# Substitutions in an antibody Fv against small ubiquitin-related modifier

The target was small ubiquitin-related modifier: MADEKPKEGVKTENNEHINLKVAGQDGSVVQFKIKRHTPLSKLMKAYCERQGLSMRQIRFRFDGQPINETDTPSQLEMEDEDTIDVFQQQTGGSAL

The starting Fv, numbered sequentially along its heavy (H:) and light (L:) chains, was: VH: EVQLVQSGAEVKKPGASVKVSCKASGYTFEDYNMHWVRQAPGQGLEWIGYIIPEFEVKTYARKFQGRVTMTADTSTSTVYMELSSLRSEDTAVYYCARTLGEGITGLGYWGQGTLVTVSS VL: DVQVTQSPSSLSASVGDRVTITCRSSQSARFSDGIDLLSWYLHKPGKAPQLLIYEASNRASGVPDRFSGSGSGTDFTLTISSLQPEDFATYYCQQASSRPYTFGQGTKVEIK

Predicted structure:
């Protein structure tokens, strides 16, 4: 939004960051502290590295919608403590 | 030139904590994971965990869970490893190490090591 | 935890010898993308470890071509085709397919 013009005074030392939760199929939750303008593809890659998963095996959704490679938290209007959901790709649930 | 410069040697008593720093330079600090590895006298290398500085995501070996805390300060390009409730078996040289490249797990760049001695 | 066992634990060799060190992982080091996440390091007293091989067979930049890695799955080999005086050191393999990223116990290479 073009009119989220700077508020006077910084409210916190990390006002450019938000905390996002990435919820996996196994019930795990990994918390990411991310800048509002960082492409979410970087978060998705980091999640896969941490979980030992391939990007091809899973899909990421926010508010039920797929996350595109160039989407940022700012563009998707994400707020602190929002959740990204992780789903297995179509090839069948748990095992590949 | 990638450089990882660690804080100096520490001597601690059992039950204390130690915080070792690792200052990175020569690359974009937030783009690479930072690992911690130690070697006790006469022993092999032991992996402690890693931090993803960009997101402050931490992963610790279960042996250290509850006693280790890793943090990163992106403004100073520095990672820290704090180990609490020290025991004599925690005497070791502690290394920070950066992955060789994005998406590569091999540890291509190493700090000079920090000797932590725990003795009564 | 994945156990990683090197063989032998130590060896003595002469300059010019071919040296072979094996690494066995109790679980496959093959990651979900099909890549073997097995690395080899050289470590000398008083120095930081040095990466030699990553992803089982890729030589890190600046590592002499006498060092080579091979193997897949659970069994891996580091070969030094012609041992040089600077190669006497302790060698470690490490798997990074499953956390914790376990190192082998090390192989000490001593020059006769």
């Amino acid at each position: 939004m073009a009119d989220e013009k700077p508020k006077e005074g910084v409210k916190t030392e990390n006002n450019e960051h938000i905390n996002l939760k990435v919820a996996g199929q196994d019930g795990s939750v990994v918390q990411f502290k991310i800048k509002r303008h960082t492409p979410l593809s970087k978060l998705m890659k980091a999640y896969c590295e941490r979980q030992g998963l391939s990007m091809r095996q899973i899909r990421f959704r926010f508010d039920g919608q797929p996350i595109n490679e160039t989407d940022t938290p700012s563009q998707l209007e994400m707020e602190d403590e929002d959740t990204i959901d992780v789903f297995q790709q179509q090839t069948g649930g748990s095992a590949l | 030139e990638v450089q990882l410069v660690q804080s100096g040697a520490e001597v601690k008593k059992p039950g204390a904590s130690v915080k070792v720093s690792c200052k990175a330079s020569g690359y974009t600090f937030e783009d690479y994971n930072m690992h911690w590895v130690r070697q006790a006298p006469g022993q092999g290398l032991e992996w402690i965990g890693y931090i993803i500085p960009e997101f402050e995501v931490k992963t610790y070996a279960r042996k250290f869970q509850g006693r280790v805390t890793m943090t990163a300060d992106t403004s100073t390009s520095t990672v820290y490893m704090e180990l609490s409730s020290l025991r004599s078996e925690d005497t070791a040289v502690y290394y920070c190490a950066r992955t060789l490249g994005e998406g590569i797990t091999g540890l291509g760049y190493w700090g000079q090591g920090t000797l932590v001695t725990v003795s009564s | 935890d994945v156990q990683v066992t090197q063989s032998p634990s130590s060896l003595s060799a002469s300059v010019g010898d071919r040296v072979t060190i094996t690494c066995r992982s109790s679980q496959s080091a093959r990651f979900s993308d099909g890549i073997d996440l097995l690395s080899w390091y050289l470590h000398k007293p008083g120095k930081a470890p040095q990466l030699l091989i990553y992803e089982a067979s890729n030589r890190a930049s600046g590592v002499p071509d006498r060092f080579s890695g091979s193997g897949s799955g659970t069994d891996f080999t580091l070969t030094i085709s012609s041992l040089q005086p600077e190669d006497f050191a302790t060698y470690y393999c490490q798997q990074a397919s499953s956390r914790p990223y376990t190192f082998g116990q090390g192989t000490k290479v001593e020059i006769k």

All structures and binding effects here were model predictions, and experiments might show something different.

## H:Met34Ile

Introduced into the starting sequence, H:Met34Ile produced no net change in predicted binding. Neither side chain at this CDR-H1 position made steady contact with the target. Elsewhere, L:Ser32 gained a hydrogen bond to target Gln57, without evident benefit. The starting Fv remained the parent sequence, the best so far, which only an improved design replaced.

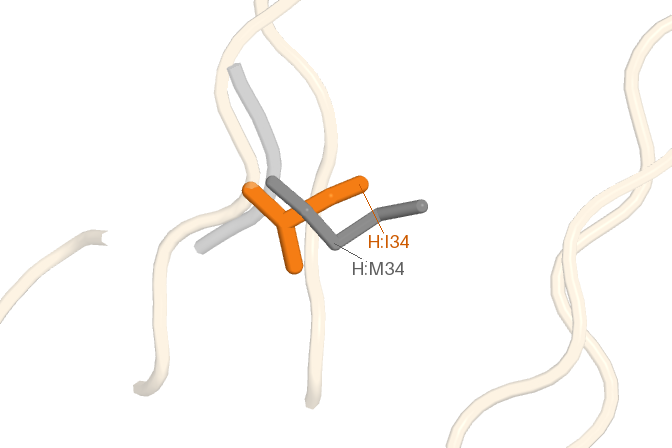
H:Met34Ile is shown with the old side chain gray and the new one orange; target residues, otherwise blue, were too distant to draw. Throughout, dashed lines are the polar contacts of just the one model drawn; only those that persist from model to model count as bonds in the text.

## H:Glu54Trp

The next design carried H:Glu54Trp and was predicted to bind more weakly than the parent sequence. In CDR-H2, the glutamate had rested against Lys42 on the target's helix and formed a salt bridge with it. Tryptophan could not be placed reliably, but losing that charge pair was a plausible cause.

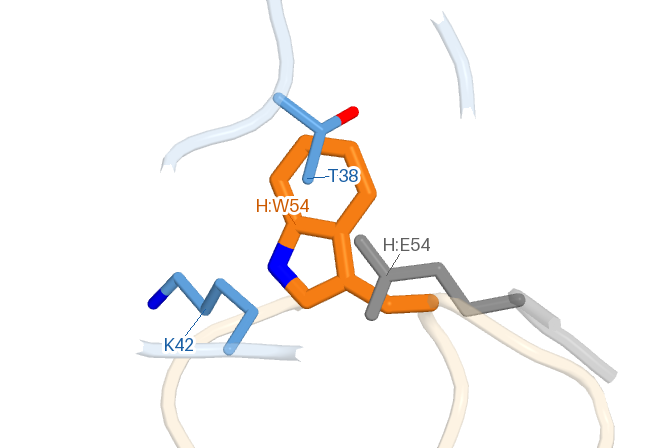
H:Glu54Trp is shown with target Thr38 and Lys42.

## H:Phe55Met and L:Arg99Gln

For this binder, H:Phe55Met with L:Arg99Gln hindered predicted binding. The CDR-H2 phenylalanine had nestled between the target's strand (Phe32, Ile34) and helix (Lys42, Leu43, Ala46), with a backbone-to-backbone hydrogen bond to target Lys33. The CDR-L3 arginine had lain against target Arg50 and hydrogen-bonded to its backbone. The new arrangement was uncertain, and neither substitution could be blamed alone.

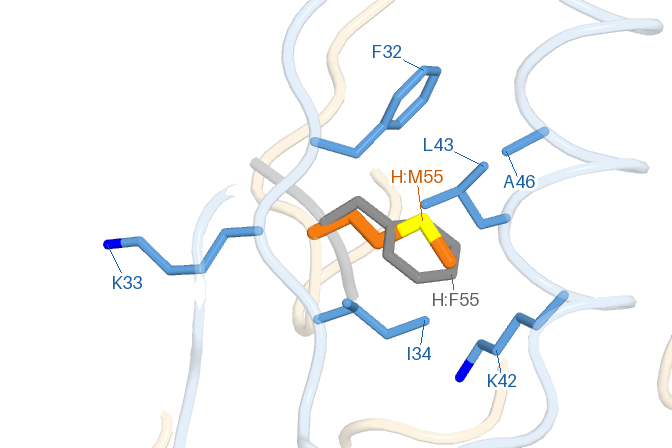
H:Phe55Met is shown among target Phe32, Lys33, Ile34, Lys42, Leu43 and Ala46.

## L:Phe31His and L:Ser97Arg

For the variant with L:Phe31His and L:Ser97Arg, binding was expected to be stronger than the parent's. In CDR-L1, phenylalanine had packed against target Gly52, whereas histidine only grazed Gly52 and Leu53. In CDR-L3, serine had made no lasting contact, and arginine just reached target Gly52. L:Ser32 lost its hydrogen bond to the backbone of target Ser54. These contacts did not explain the gain. Both substitutions were carried forward.

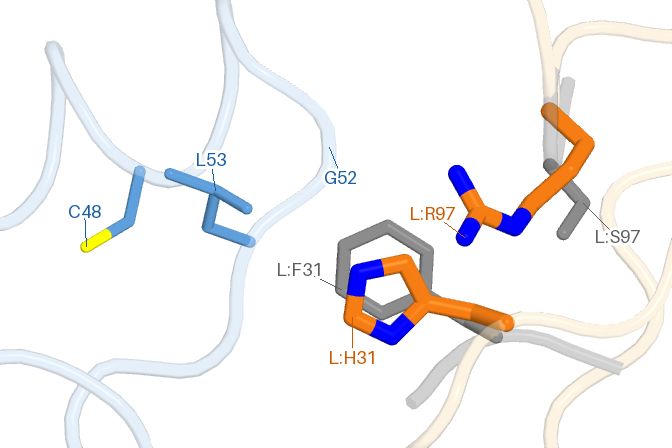
L:Phe31His and L:Ser97Arg are shown with target Cys48, Gly52 and Leu53.

## H:Glu54Trp and H:Thr59Trp

With H:Glu54Trp and H:Thr59Trp, modelled engagement of the target waned sharply. The glutamate had paired with target Lys42, and the threonine, also in CDR-H2, had hydrogen-bonded to target Arg50. No dependable pose emerged, though two bulky rings were probably poor replacements for polar groups facing basic residues.

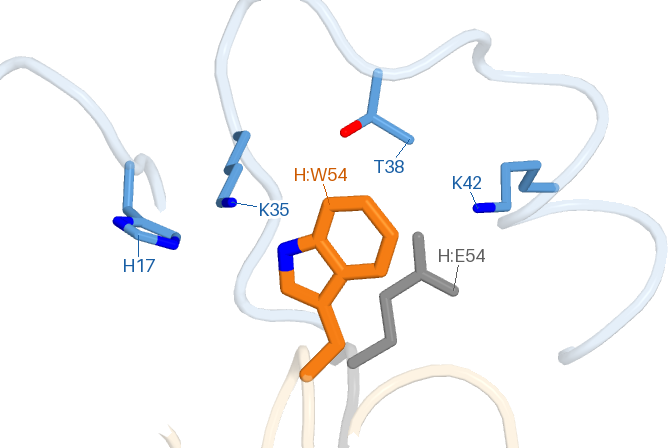
H:Glu54Trp is laid onto the earlier design's pose, with target His17, Lys35, Thr38 and Lys42.

## L:Arg99Tyr

Introduced into the parent sequence, L:Arg99Tyr produced a large gain in predicted binding. Tyrosine preserved both the packing against target Arg50 and the hydrogen bond to its backbone, while removing a positive charge from beside it. Relief of that repulsion was the likely benefit. H:Glu102 also gained a salt bridge with target Lys45. The tyrosine was kept.

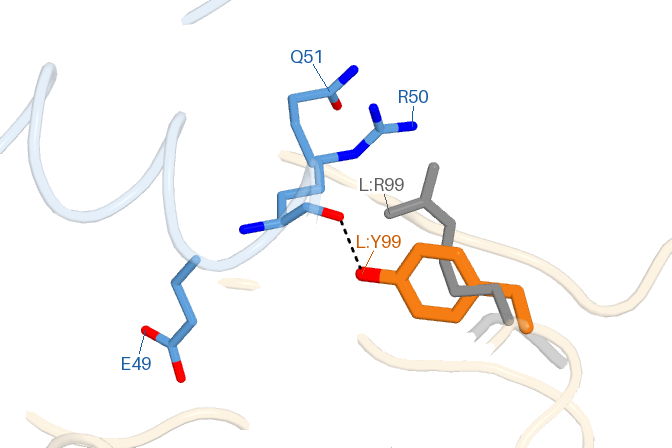
L:Arg99Tyr is shown with target Glu49, Arg50 and Gln51.

## H:Phe55Glu

When H:Phe55Glu was evaluated, the binder was predicted to bind far more weakly than the parent. Its pose was unresolved, but the phenylalanine had occupied a largely hydrophobic groove lined by target Phe32, Ile34 and Leu43. A carboxylate would probably be costly to bury there, even with target Lys42 nearby.

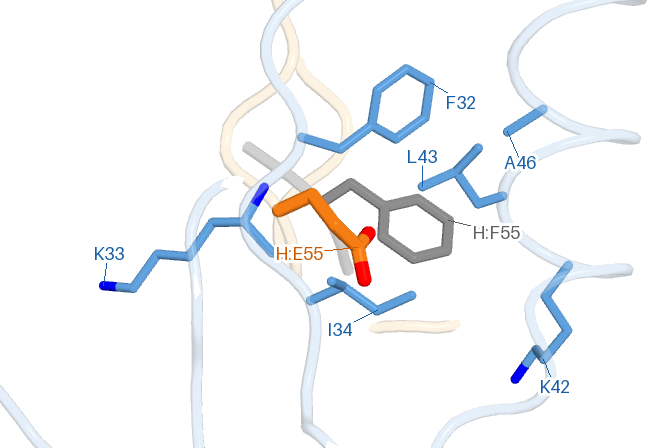
H:Phe55Glu is laid onto the earlier design's pose, among target Phe32, Ile34, Lys42, Leu43 and Ala46.

## H:Glu54Tyr

For this binder, H:Glu54Tyr greatly hindered predicted binding. The tyrosine's placement was uncertain, but like tryptophan it lacked the charge needed for the salt bridge to target Lys42.

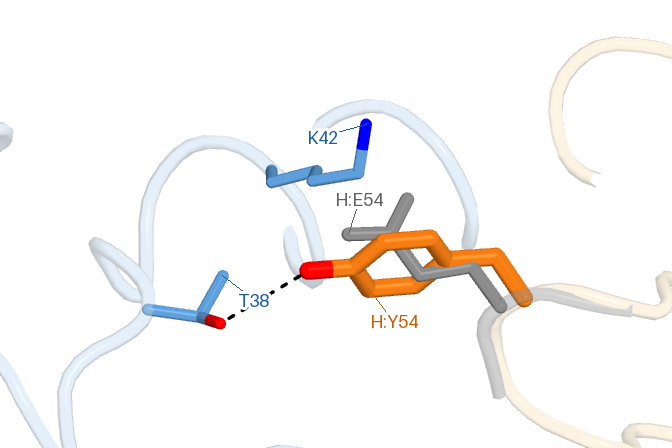
H:Glu54Tyr is shown with target Thr38 and Lys42.

## H:Gly103Asn

For the H:Gly103Asn variant, expected binding was on par with the parent's. The CDR-H3 glycine had brushed target Glu49, and asparagine lightly touched both Glu49 and Lys45. The salt bridge from H:Glu102 to target Lys45 disappeared, suggesting that it had contributed little. Glycine stayed.

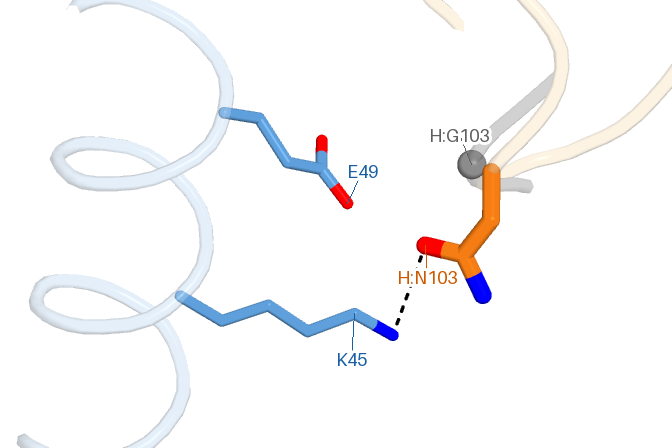
H:Gly103Asn is shown with target Lys45 and Glu49.

## H:Tyr50Leu and L:Arg97Glu

With H:Tyr50Leu and L:Arg97Glu, computed engagement fell steeply. The CDR-H2 tyrosine had skimmed target Arg50, and the arginine had skimmed target Gly52. Neither replacement held a contact, and H:Glu102 lost its salt bridge to target Lys45. These modest changes did not readily explain so large a loss, and the two substitutions' effects could not be separated.

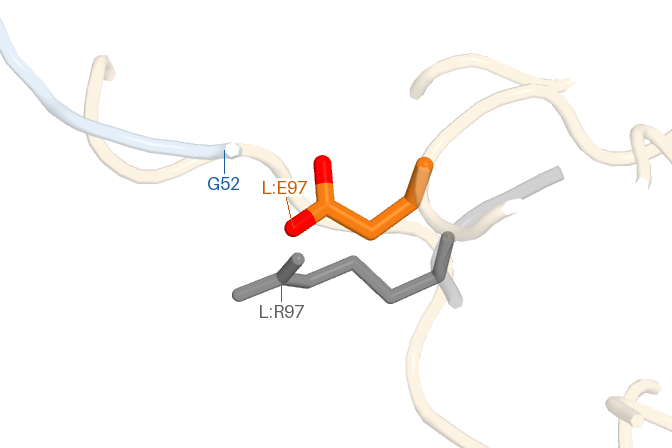
L:Arg97Glu is shown with target Gly52.

## H:Phe55Val and L:Tyr99Lys

Introduced together, H:Phe55Val and L:Tyr99Lys produced a large loss in predicted binding. Neither new residue could be positioned with confidence. Valine may have been too short for the groove that phenylalanine had filled, while lysine returned a positive charge to where tyrosine had met target Arg50. Either or both could have mattered.

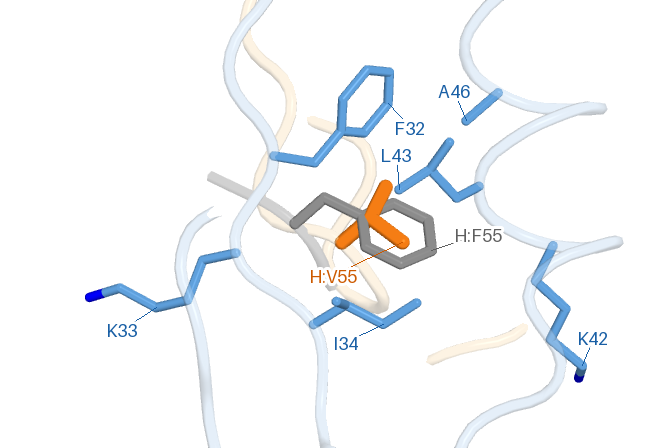
H:Phe55Val is shown among target Phe32, Ile34, Lys42, Leu43 and Ala46.

## L:Ser32Pro

The design with L:Ser32Pro was predicted to bind more strongly than the parent. Serine had only grazed target Ser54, while proline lightly touched target Gly52, Ser54, Arg56 and Gln57. Its neighbours changed more: L:His31 gained a hydrogen bond to the backbone of target Leu53, and L:Asp33 gained packing and a hydrogen bond with target Ser54. Proline restricts the backbone and may have held CDR-L1 in a suitable shape. The gain came despite losing the bridge from H:Glu102 to target Lys45, and proline joined the parent sequence.

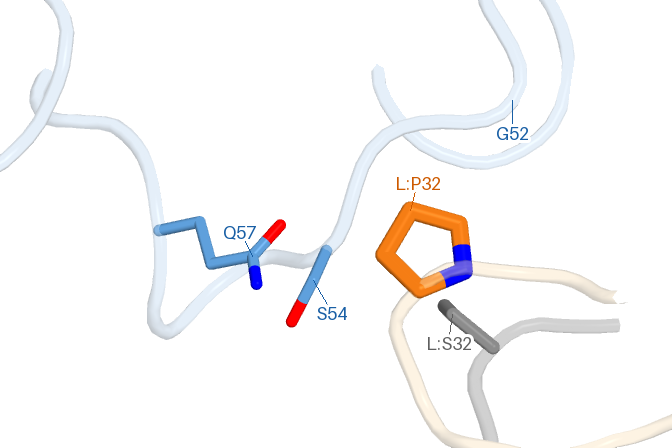
L:Ser32Pro is shown with target Gly52, Ser54 and Gln57.

## H:Phe55Tyr and H:Ile104Arg

For this binder, H:Phe55Tyr with H:Ile104Arg severely hindered predicted binding. There was no trustworthy pose to inspect. Tyrosine's hydroxyl may have suited phenylalanine's hydrophobic groove poorly, but the arginine, replacing a CDR-H3 isoleucine that had just reached target Glu49, could also have been responsible.

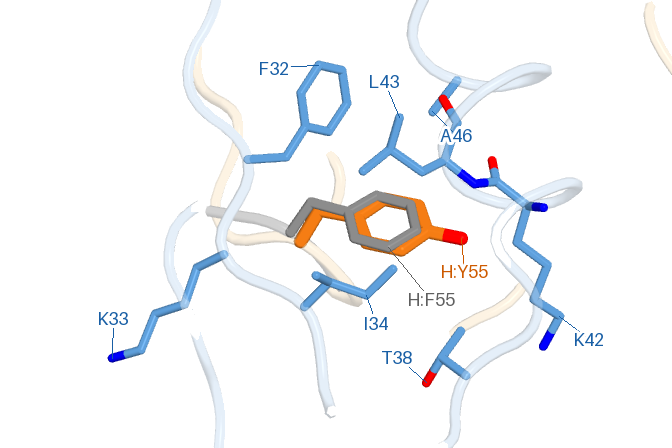
H:Phe55Tyr is shown among target Phe32, Ile34, Thr38, Lys42, Leu43 and Ala46.

## H:Glu54Tyr

For H:Glu54Tyr in the updated parent, binding was expected to be weaker. This time the contacts could be read: tyrosine lay against target Thr38 and Lys42 and hydrogen-bonded to Thr38. Apparently these did not make up for the glutamate's salt bridge to Lys42.

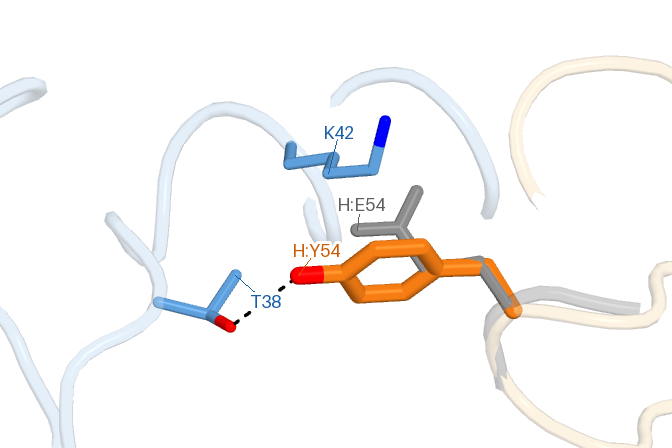
H:Glu54Tyr is shown beside target Thr38 and Lys42.

## L:Asp33Ser

Modelled engagement of the target by the L:Asp33Ser variant waned. The CDR-L1 aspartate had packed against target Ser54, hydrogen-bonded to it and formed a salt bridge with target Arg56. Serine kept only a glancing contact with Arg56, presumably lacking both the reach and the charge.

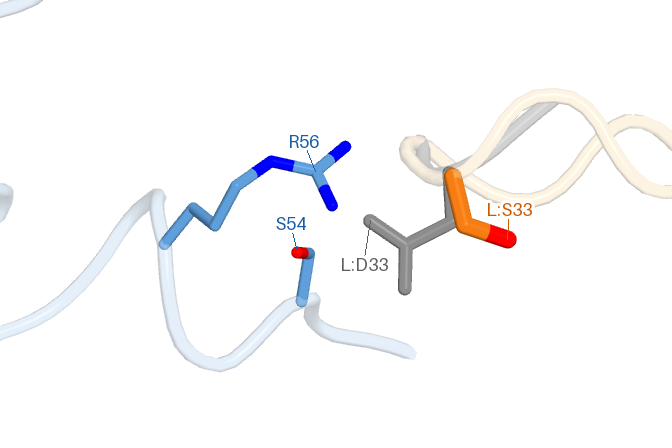
L:Asp33Ser is shown with target Ser54 and Arg56.

## H:Ile104Val

Introduced into the parent sequence, H:Ile104Val left predicted binding about the same. Both side chains made only marginal contact with target Glu49, so trimming one carbon probably removed little of use. Isoleucine was retained.

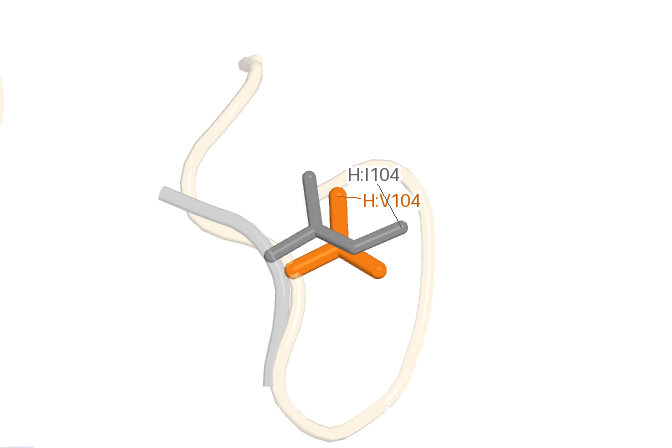
H:Ile104Val is shown with no target residue near enough to draw.

## H:Val57Met

When H:Val57Met was evaluated, the binder was predicted to bind far more weakly than the parent. The CDR-H2 valine had sat against Val30 and Phe32 on the target's strand. Methionine kept those contacts and reached target Arg50, and H:Asn33 gained a hydrogen bond to target Glu49. However, H:Glu56 lost its salt bridge to target Lys33, and L:His31 its packing against target Gly52. The longer side chain may have nudged the whole interface out of alignment.

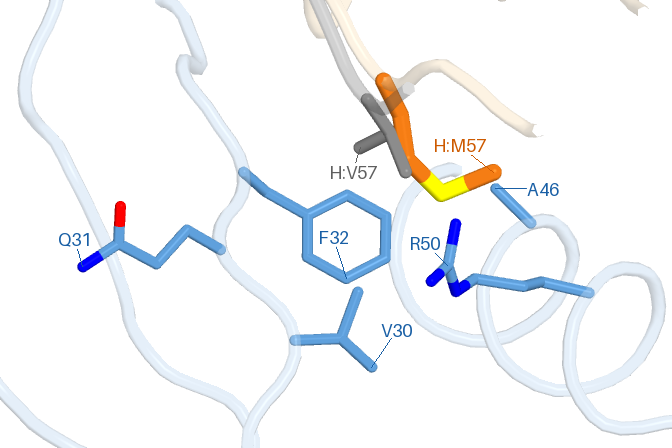
H:Val57Met is shown with target Val30, Gln31, Phe32, Ala46 and Arg50.

## L:Phe31His, L:Ser32Pro, L:Ser97Arg and L:Arg99Tyr

The best design overall combined these four light-chain substitutions and was predicted to bind far more strongly than the starting Fv, with a confidently modelled interface.

Its sequence was: VH: EVQLVQSGAEVKKPGASVKVSCKASGYTFEDYNMHWVRQAPGQGLEWIGYIIPEFEVKTYARKFQGRVTMTADTSTSTVYMELSSLRSEDTAVYYCARTLGEGITGLGYWGQGTLVTVSS VL: DVQVTQSPSSLSASVGDRVTITCRSSQSARHPDGIDLLSWYLHKPGKAPQLLIYEASNRASGVPDRFSGSGSGTDFTLTISSLQPEDFATYYCQQARSYPYTFGQGTKVEIK

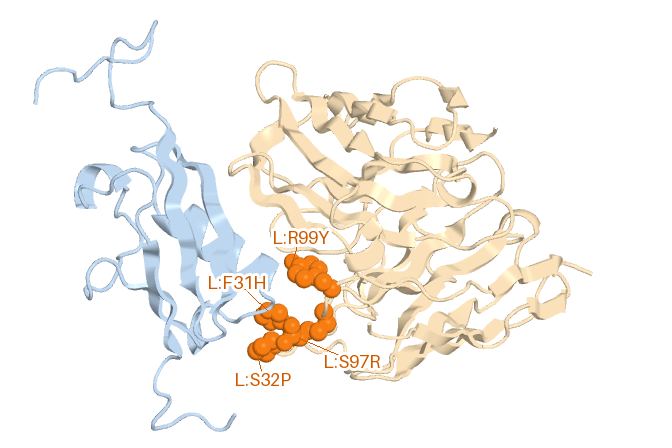
The final complex is shown with the target pale blue, the binder pale orange and side chains that differ from the start as orange spheres.

## What this target wanted from a binder

In CDR-H2, the predictions favored the nonpolar ring of H:Phe55 between the target's strand and helix, a compact H:Val57 beside it, and an acidic H:Glu54 facing target Lys42. H:Glu56 and H:Thr59 supplied polar partners for target Lys33 and Arg50, though neither was tested alone.

In the light chain, they favored a neutral aromatic, L:Tyr99, against target Arg50, and a rigid L:Pro32 next to an acidic L:Asp33 that met target Ser54 and Arg56. L:His31 and L:Arg97, introduced as a pair, ended up hydrogen-bonded to the target's backbone at Leu53 and Gly52, respectively.

The predictions argued against aromatics in place of H:Glu54, a negative charge in place of H:Phe55, a longer side chain at H:Val57, loss of the acid at L:Asp33 and a positive charge beside target Arg50. Additional contacts were not enough when a well-matched charge pair was given up, and small changes at the CDR-H3 fringe made little difference to predicted binding.